# Shaping a minibinder against sulfopyruvate decarboxylase

The target is sulfopyruvate decarboxylase, an enzyme that removes carbon dioxide from sulfopyruvate. The site is a largely hydrophobic surface formed by several helices, bordered by a strand and loop with exposed backbone groups.

Target sequence: MKGTEAFQELLPLLGDEPVVHANGYICRESFALKDREANFYMIGSMGLASSIGLGVALCKPDRKVIVLDGDGNVLMALGTLAMIAAEAPKNLVHVVIDNEVYESTGSQRTLSNSVSLEQIAKSSGYREAVRVDKKEDIKPAFEKMMNSEGPGFLLIKVEPCFDPKTGRVTHTPEEITERFMKSLRPAAGGN

The binder has 65 residues and meets the site with its first and third helices.

Starting binder sequence: MSEEEKILVQKYEDFKYQMKGAVEPKKDALREALREQLRKLSSGEVTLQQAMSRLAVDIVKVFLS

In silico complex, binder last:
Amino acid sequence: MKGTEAFQELLPLLGDEPVVHANGYICRESFALKDREANFYMIGSMGLASSIGLGVALCKPDRKVIVLDGDGNVLMALGTLAMIAAEAPKNLVHVVIDNEVYESTGSQRTLSNSVSLEQIAKSSGYREAVRVDKKEDIKPAFEKMMNSEGPGFLLIKVEPCFDPKTGRVTHTPEEITERFMKSLRPAAGGN
Amino acid sequence: MSEEEKILVQKYEDFKYQMKGAVEPKKDALREALREQLRKLSSGEVTLQQAMSRLAVDIVKVFLS
């Protein structure tokens, strides 16, 4: 499937869940398709979206927390998978869009074409780890993880298709943070 | 300062930049989180990756406390 199709299938399934987005094209795709107050867009710090997501999950155990990550980001911080698993956040769903290239660095090949990231996550101690290759398998796999105890790892294999003309995130760093923190307050609701 | 310690400080500055509007009231707590991870990294108690991951968690806990 094309990378944009994965976002088109996944993002409509979101309600009020906090989502931490890895920096780069993932932020831009999510912003263009379904910007929400509960979207946290990483500006930098490649490889740390899952650590931010872990922190949110530990502080908000009554909320499902989603990390929307890239294969390059996961490969940058493989040891973080073990730390997340050891913390055992029941409410964390770690979604990885795996296009086998570094989109933010000019489409250099990643090791994910020869490495099964979902098997690494499972071996690191994630309670559930699943790979999907087909668009129609995204919804059932995601819904199963949202209804299960985490940490869950959902690998979505895609072909690179990011349009470089996709709009950039127009919110300031302050606005991103303020909206997100507001969405985590007990009375924030789903919007 | 070692190369790993410089990387940890740079990651702290990157987070602080993104959190800009929320940082000032919690500045001392954030500095203490950084100092603790620097101490552990310098003593060999943690790897750089462990320090960065823990610092990110601790920063979020400061903001959500």
């Amino acid at each position: 499937m094309k990378g944009t199709e994965a976002f088109q299938e996944l993002l409509p399934l979101l309600g009020d869940e906090p989502v931490v987005h890895a920096n780069g094209y993932i932020c831009r795709e999510s912003f263009a398709l379904k910007d929400r107050e509960a979207n946290f867009y990483m500006i930098g710090s490649m490889g740390l979206a899952s650590s931010i997501g872990l922190g949110v999950a530990l502080c908000k155990p009554d909320r499902k927390v989603i990390v929307l990550d890239g294969d390059g980001n996961v490969l940058m911080a493989l040891g973080t998978l073990a730390m997340i698993a050891a913390e055992a956040p029941k409410n964390l769903v770690h979604v990885v869009i795996d296009n086998e290239v570094y989109e933010s660095t000019g489409s250099q090949r990643t090791l994910s074409n020869s490495v099964s990231l979902e098997q690494i996550a499972k071996s690191s101690g994630y309670r559930e780890a699943v790979r999907v290759d087909k668009k129609e398998d995204i919804k059932p796999a995601f819904e199963k993880m949202m209804n299960s105890e985490g940490p869950g790892f959902l690998l979505i294999k895609v072909e690179p298709c990011f349009d470089p003309k996709t709009g950039r995130v127009t919110h300031t760093p302050e606005e991103i943070t303020e909206r997100f923190m507001k969405s985590l307050r007990p009375a924030a609701g789903g919007n | 300062m070692s190369e790993e310690e410089k990387i940890l400080v740079q990651k702290y500055e990157d987070f602080k930049y993104q959190m800009k509007g929320a940082v000032e009231p919690k500045k001392d707590a954030l500095r203490e989180a950084l100092r603790e991870q620097l101490r552990k990294l310098s003593s060999g108690e943690v790897t750089l990756q462990q320090a960065m991951s823990r610092l990110a968690v601790d920063i979020v806990k400061v903001f959500l406390s």

All structures and binding outcomes here come from computation rather than measurement. Each design adds one mutation to the current lead, the best variant up to that point, and is compared with it.

## Design 1: position 63

With F to Q at position 63, would the binder hold the target more firmly?

Yes, it is predicted to hold more firmly, and this becomes the current lead. On the third helix, F63 rests against the target's M181, which glutamine only grazes. The binder's M19 now reaches M181, while its Q49 and A56 lose contact with the target's G79 and S51, respectively. The bulky ring may be an awkward fit here.

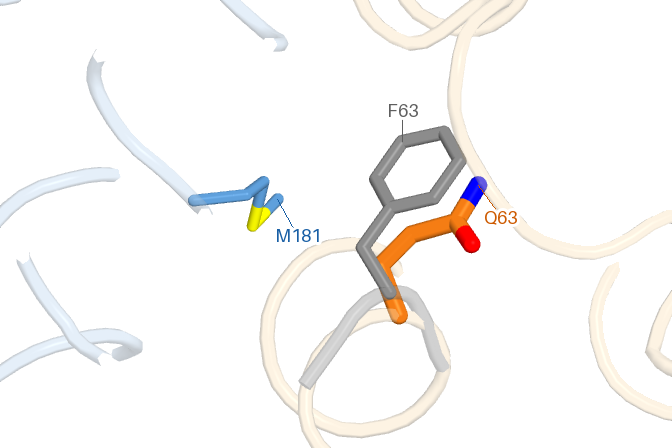
F to Q at position 63 is shown beside the target's M181, with the old side chain gray, the new one orange and the target blue. Dashes in these pictures mark polar contacts in a single prediction; the text counts only contacts that most of the models share.

## Design 2: position 15

Suppose F to D at position 15 is introduced: what happens to binding?

Predicted binding decreases, so the mutation is dropped. F15, on the first helix, lies against the target's I52. Aspartate trades that contact for a hydrogen bond to the target's S45. Elsewhere, the binder's Y17 gains a hydrogen bond to target E174, and its M19 leaves target T177. Placing a charge beside a hydrophobic patch probably costs more than the new bonds repay.

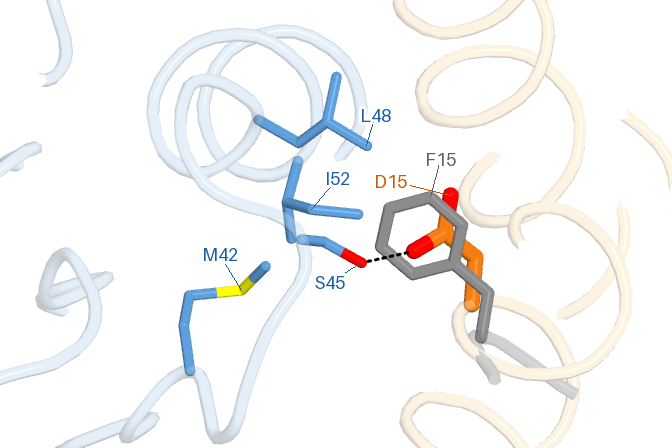
F to D at position 15 is shown with the target's M42, S45, L48 and I52.

## Design 3: position 15

How is binding affected by F to T at position 15?

Hardly at all in the prediction, and the current lead stays. Threonine replaces the ring's contact with target I52 with light touches on the target's S45, L48 and I52. The binder's M19 shifts onto I52, away from the target's T177 and M181, which may compensate for the smaller side chain.

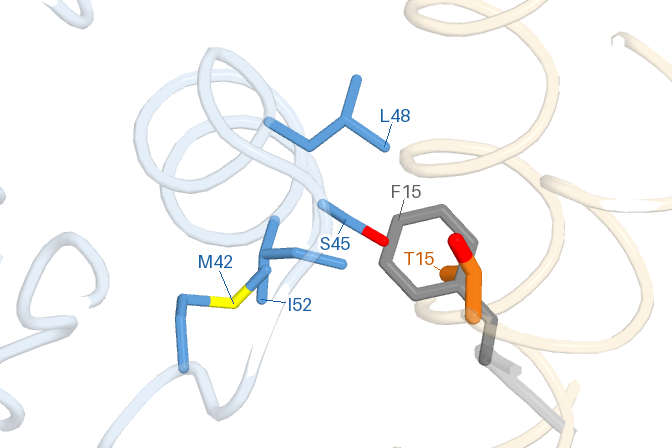
F to T at position 15 appears near the target's M42, S45, L48 and I52.

## Design 4: position 57

Will the target be bound less tightly after V to P at position 57?

Yes, far less tightly according to the prediction, so valine stays. V57 sits within the third helix, against the target's S51, L54 and M83. The proline variant cannot be placed reliably on the target, leaving no new contacts to interpret. Proline lacks the backbone hydrogen that a helix needs, so it plausibly distorts this binding helix.

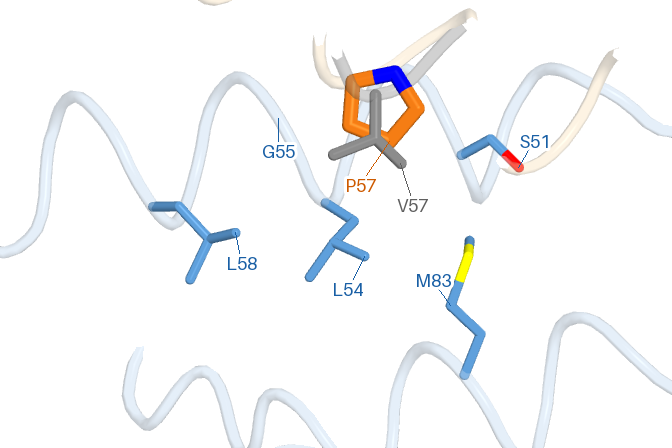
V to P at position 57 is drawn with the target's S51, L54, G55, L58 and M83.

## Design 5: position 57

Would V to H at position 57 make this binder worse or better?

Its predicted binding is much worse, and valine again stays. Histidine meets the target's G55 and L58 in place of S51, L54 and M83. The binder's S53 also loses target M83, and its K61 loses target L58. A larger, more polar ring seems unable to settle into the space that valine fills.

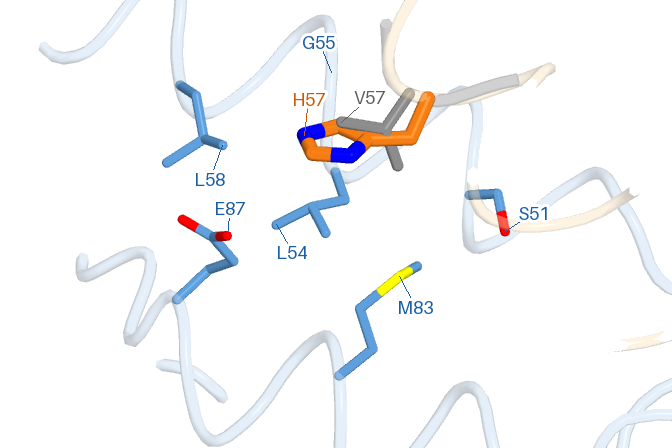
V to H at position 57 is shown among the target's S51, L54, G55, L58, M83 and E87.

## Design 6: position 52

Given M to Y at position 52, would the binder grip the target more firmly?

No, the modelled grip is about the same, and the mutation is not kept. M52, on the third helix, only brushes the target's L48. Tyrosine lies against the target's L48 and S45 and hydrogen-bonds to the latter, while the binder's A56 also gains L48. The contacts do not explain why these additions bring no benefit.

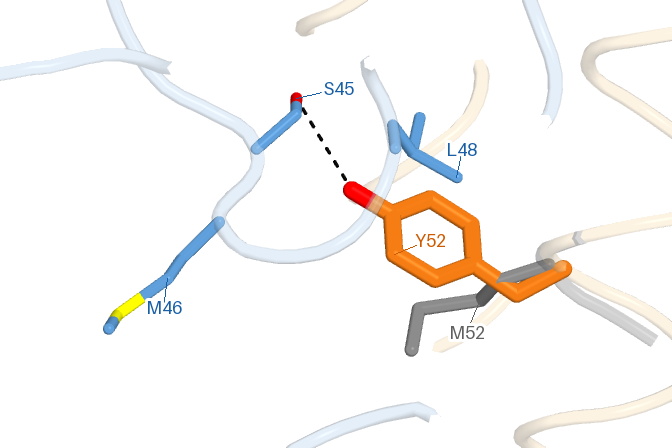
M to Y at position 52 appears beside the target's S45, M46 and L48.

## Design 7: position 19

If M to F at position 19 goes in, what happens to binding?

Predicted binding increases greatly, making this the current lead. At the end of the first helix, M19 contacts the target's F40, T177 and M181. Phenylalanine keeps F40 and M181 and exchanges T177 for I52. The binder's Y17 gains target I43 and its A56 gains target S51 and I52, though its R54 loses target M83. A rigid aromatic ring probably fills this hydrophobic hollow better than flexible methionine, helping both helices settle.

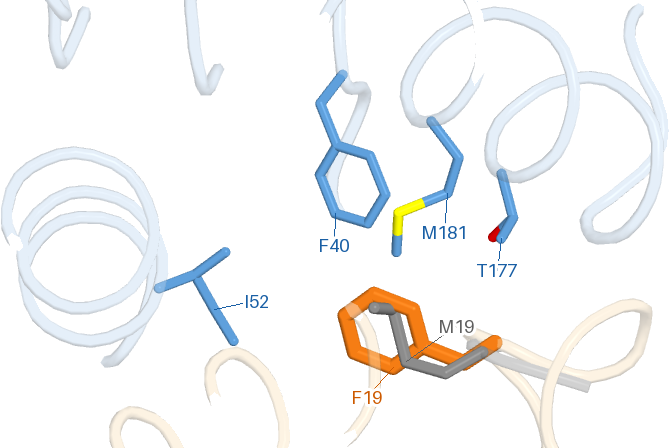
M to F at position 19 is shown with the target's F40, I52, T177 and M181.

## Design 8: position 15

What effect does F to L at position 15 have on binding?

Essentially none is predicted, so F15 remains. The ring touches the target's L48 and I52, whereas leucine keeps only L48. Contacts along the binder's third helix shift toward target M83 and away from target L48 and S51. Together with threonine and aspartate, this suggests that the position tolerates smaller neutral residues more readily than a negative charge.

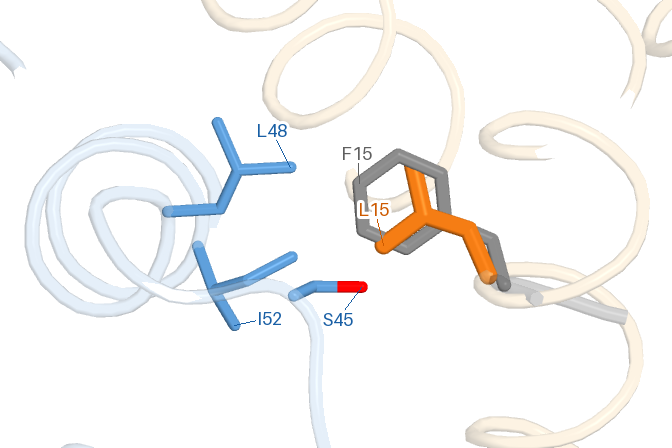
F to L at position 15 is drawn near the target's S45, L48 and I52.

## Design 9: position 3

Is the target held less tightly after E to P at position 3?

No, it is expected to be held about equally tightly, and the current lead is unchanged. Neither residue makes lasting contact with the target, although the binder's R54 regains target M83. Proline is probably tolerated because this is the start of the first helix, where its missing backbone hydrogen matters little.

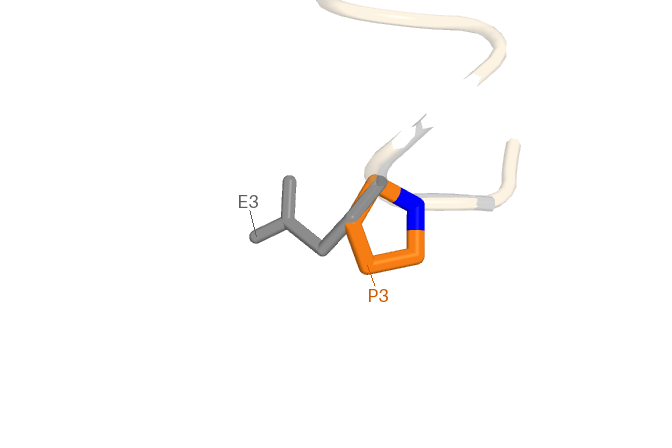
E to P at position 3 is shown with no target residue near enough to draw.

## Design 10: position 53

Hypothetically, would S to A at position 53 make binding worse or better?

Neither, in the prediction, and serine is retained. On the third helix, S53 hydrogen-bonds to the target's S51 and T80 and touches its M83. Alanine keeps only the M83 contact. The bonds may contribute little overall, since polar groups must give up bonds to water to form them.

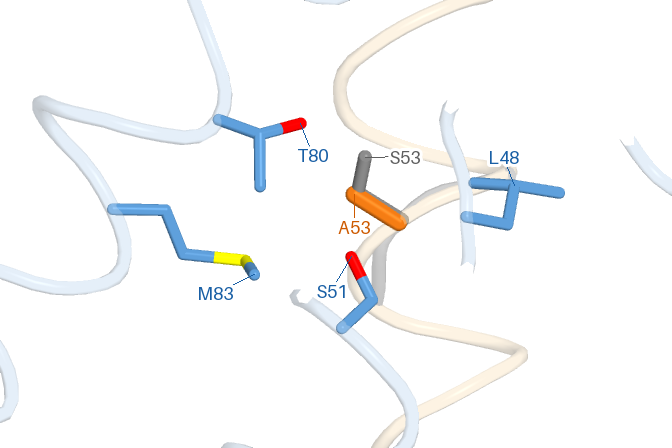
S to A at position 53 appears with the target's L48, S51, T80 and M83.

## Design 11: position 63

Would a binder carrying Q to L at position 63 hold on more firmly?

Yes, the computed hold is firmer, and this becomes the current lead. Q63 by now rests against the target's M181, and leucine does too. The binder's F19 gives up M181, while its R54 regains target M83. Leucine likely suits the nonpolar methionine better than glutamine does, without the rigid bulk of the original phenylalanine.

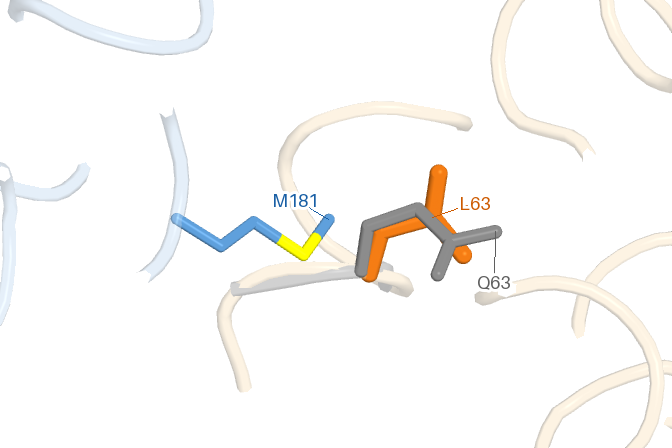
Q to L at position 63 is drawn beside the target's M181.

## Design 12: position 54

What happens to binding on introducing R to V at position 54?

Predicted binding stays put, as does the current lead. R54, on the third helix, forms a salt bridge with the target's E87 and leans on its M83. Valine loses the bridge and only skims M83. Salt bridges exposed to water often add little, which may be the case here.

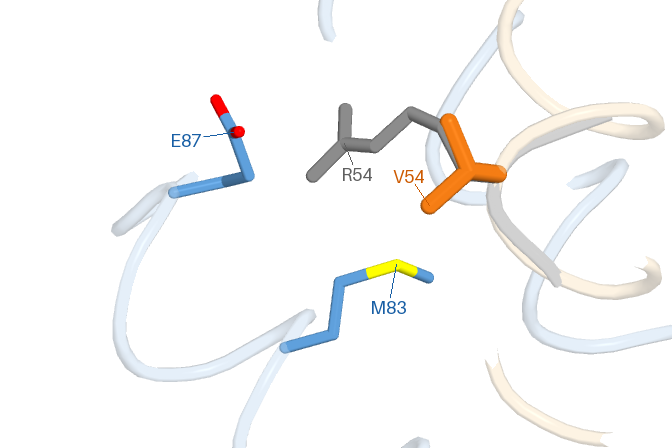
R to V at position 54 is shown with the target's M83 and E87.

## Design 13: position 54

How does binding respond to R to N at position 54?

It scarcely changes in the model, and arginine stays. Asparagine likewise gives up the salt bridge to target E87 and most of the contact with target M83. With both a polar and a nonpolar replacement tolerated, arginine's interactions appear dispensable.

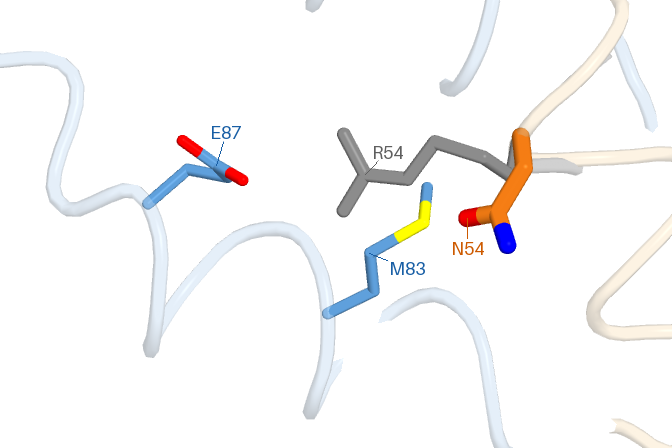
R to N at position 54 appears beside the target's M83 and E87.

## Design 14: position 18

Will Q to V at position 18 leave the target less tightly bound?

Yes, predicted binding is far weaker, and the mutation is dropped. From the first helix, Q18 lies along the target's F40, M42 and I43 and hydrogen-bonds to the backbone of its Y41 and I43. Valine retains only the F40 contact and the bond from its own backbone to target T177. The binder's Y17, M52 and S53 lose interactions too. Valine has no amide, so it probably leaves the target's backbone groups without partners.

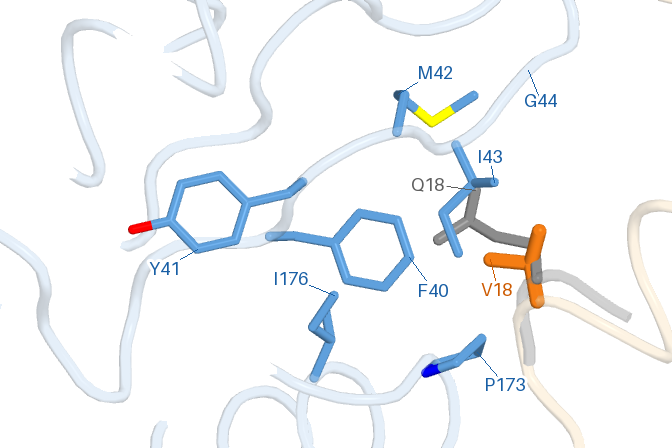
Q to V at position 18 is shown with target residues including F40, Y41, M42 and I43.

## Design 15: position 60

Would the binder be worse or better off with V to R at position 60?

Far worse off in predicted binding, so valine remains. V60, on the third helix, nestles against the target's I52, G55 and V56. The arginine variant yields no dependable arrangement of the complex. A long, charged side chain presumably cannot fit this close, nonpolar spot.

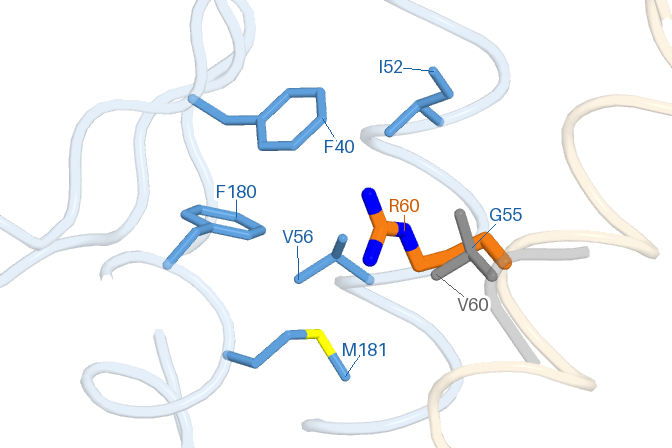
V to R at position 60 is drawn among the target's F40, I52, G55, V56, F180 and M181.

## Design 16: position 56

With A to V at position 56, would the target be held more firmly?

No, less firmly by the prediction, and alanine stays. On the third helix, A56 sits against the target's S51 and I52, and valine adds its L48. However, the binder's Y17, Q18 and F19 lose contact with the target's I43, M42 and I52, respectively. The extra bulk may nudge the first helix out of place.

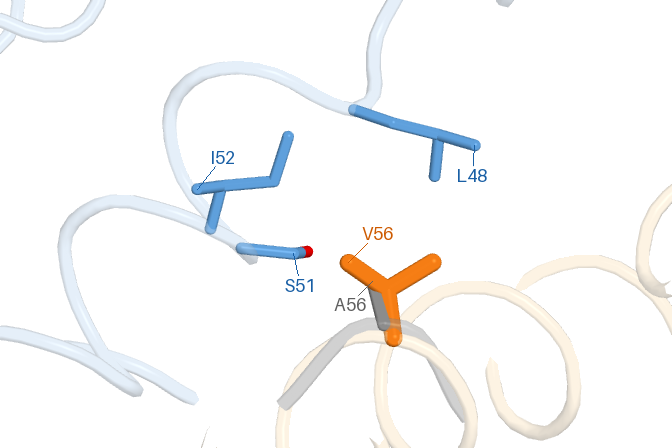
A to V at position 56 appears with the target's L48, S51 and I52.

## Design 17: position 18

Suppose Q to F at position 18 is made: what becomes of binding?

Predicted binding falls steeply, and glutamine is kept. Phenylalanine spreads over the target's M42, I43, G44 and S45 and preserves the backbone bond to target T177. It loses the target's F40 and the hydrogen bonds to its Y41 and I43, and the binder's M52 and A56 also shed contacts. As with valine, nonpolar contact seems no substitute for the amide's bonds.

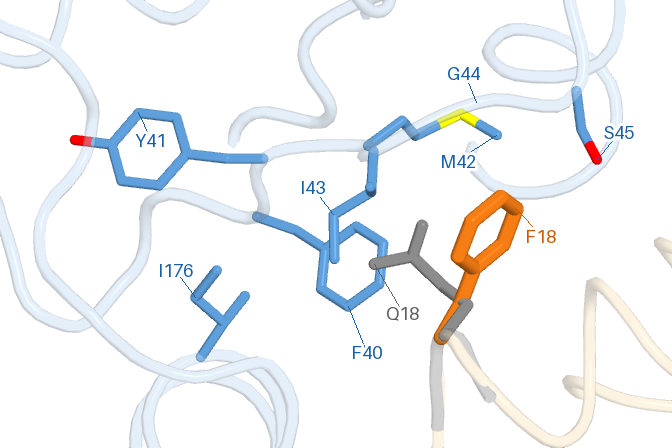
Q to F at position 18 is shown along the target's F40 through S45, with its I176.

## The overall result

Design 11 is the best of the series, with predicted binding far better than the start. It carries M to F at position 19 and, by way of glutamine, F to L at position 63.

Final binder sequence: MSEEEKILVQKYEDFKYQFKGAVEPKKDALREALREQLRKLSSGEVTLQQAMSRLAVDIVKVLLS

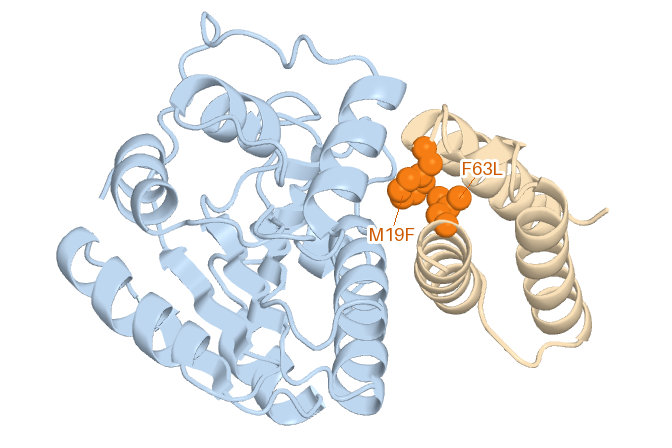
The final complex shows the target in pale blue and the binder in pale orange, with side chains that differ from the start as orange spheres.

## What does this target want from a binder?

On the binder's first helix, the predictions favor glutamine at position 18, bonding to the backbone of target Y41 and I43, and phenylalanine at position 19, against target F40 and I52. Position 15 accepts several neutral side chains.

On the third helix, they favor compact nonpolar residues: alanine at 56 and valine at 57 and 60, facing the target's helical stretch from S51 to V56. Leucine is preferred at binder position 63, beside target M181. The polar interactions of binder positions 53 and 54 appear optional, and tyrosine's extra contacts at 52 bring no gain.

The predictions argue against aspartate at binder position 15, a nonpolar replacement at 18, added bulk at 56, proline or histidine at 57, and arginine at 60. Overall, they favor a closely fitted hydrophobic face with a glutamine placed to satisfy the target's exposed backbone.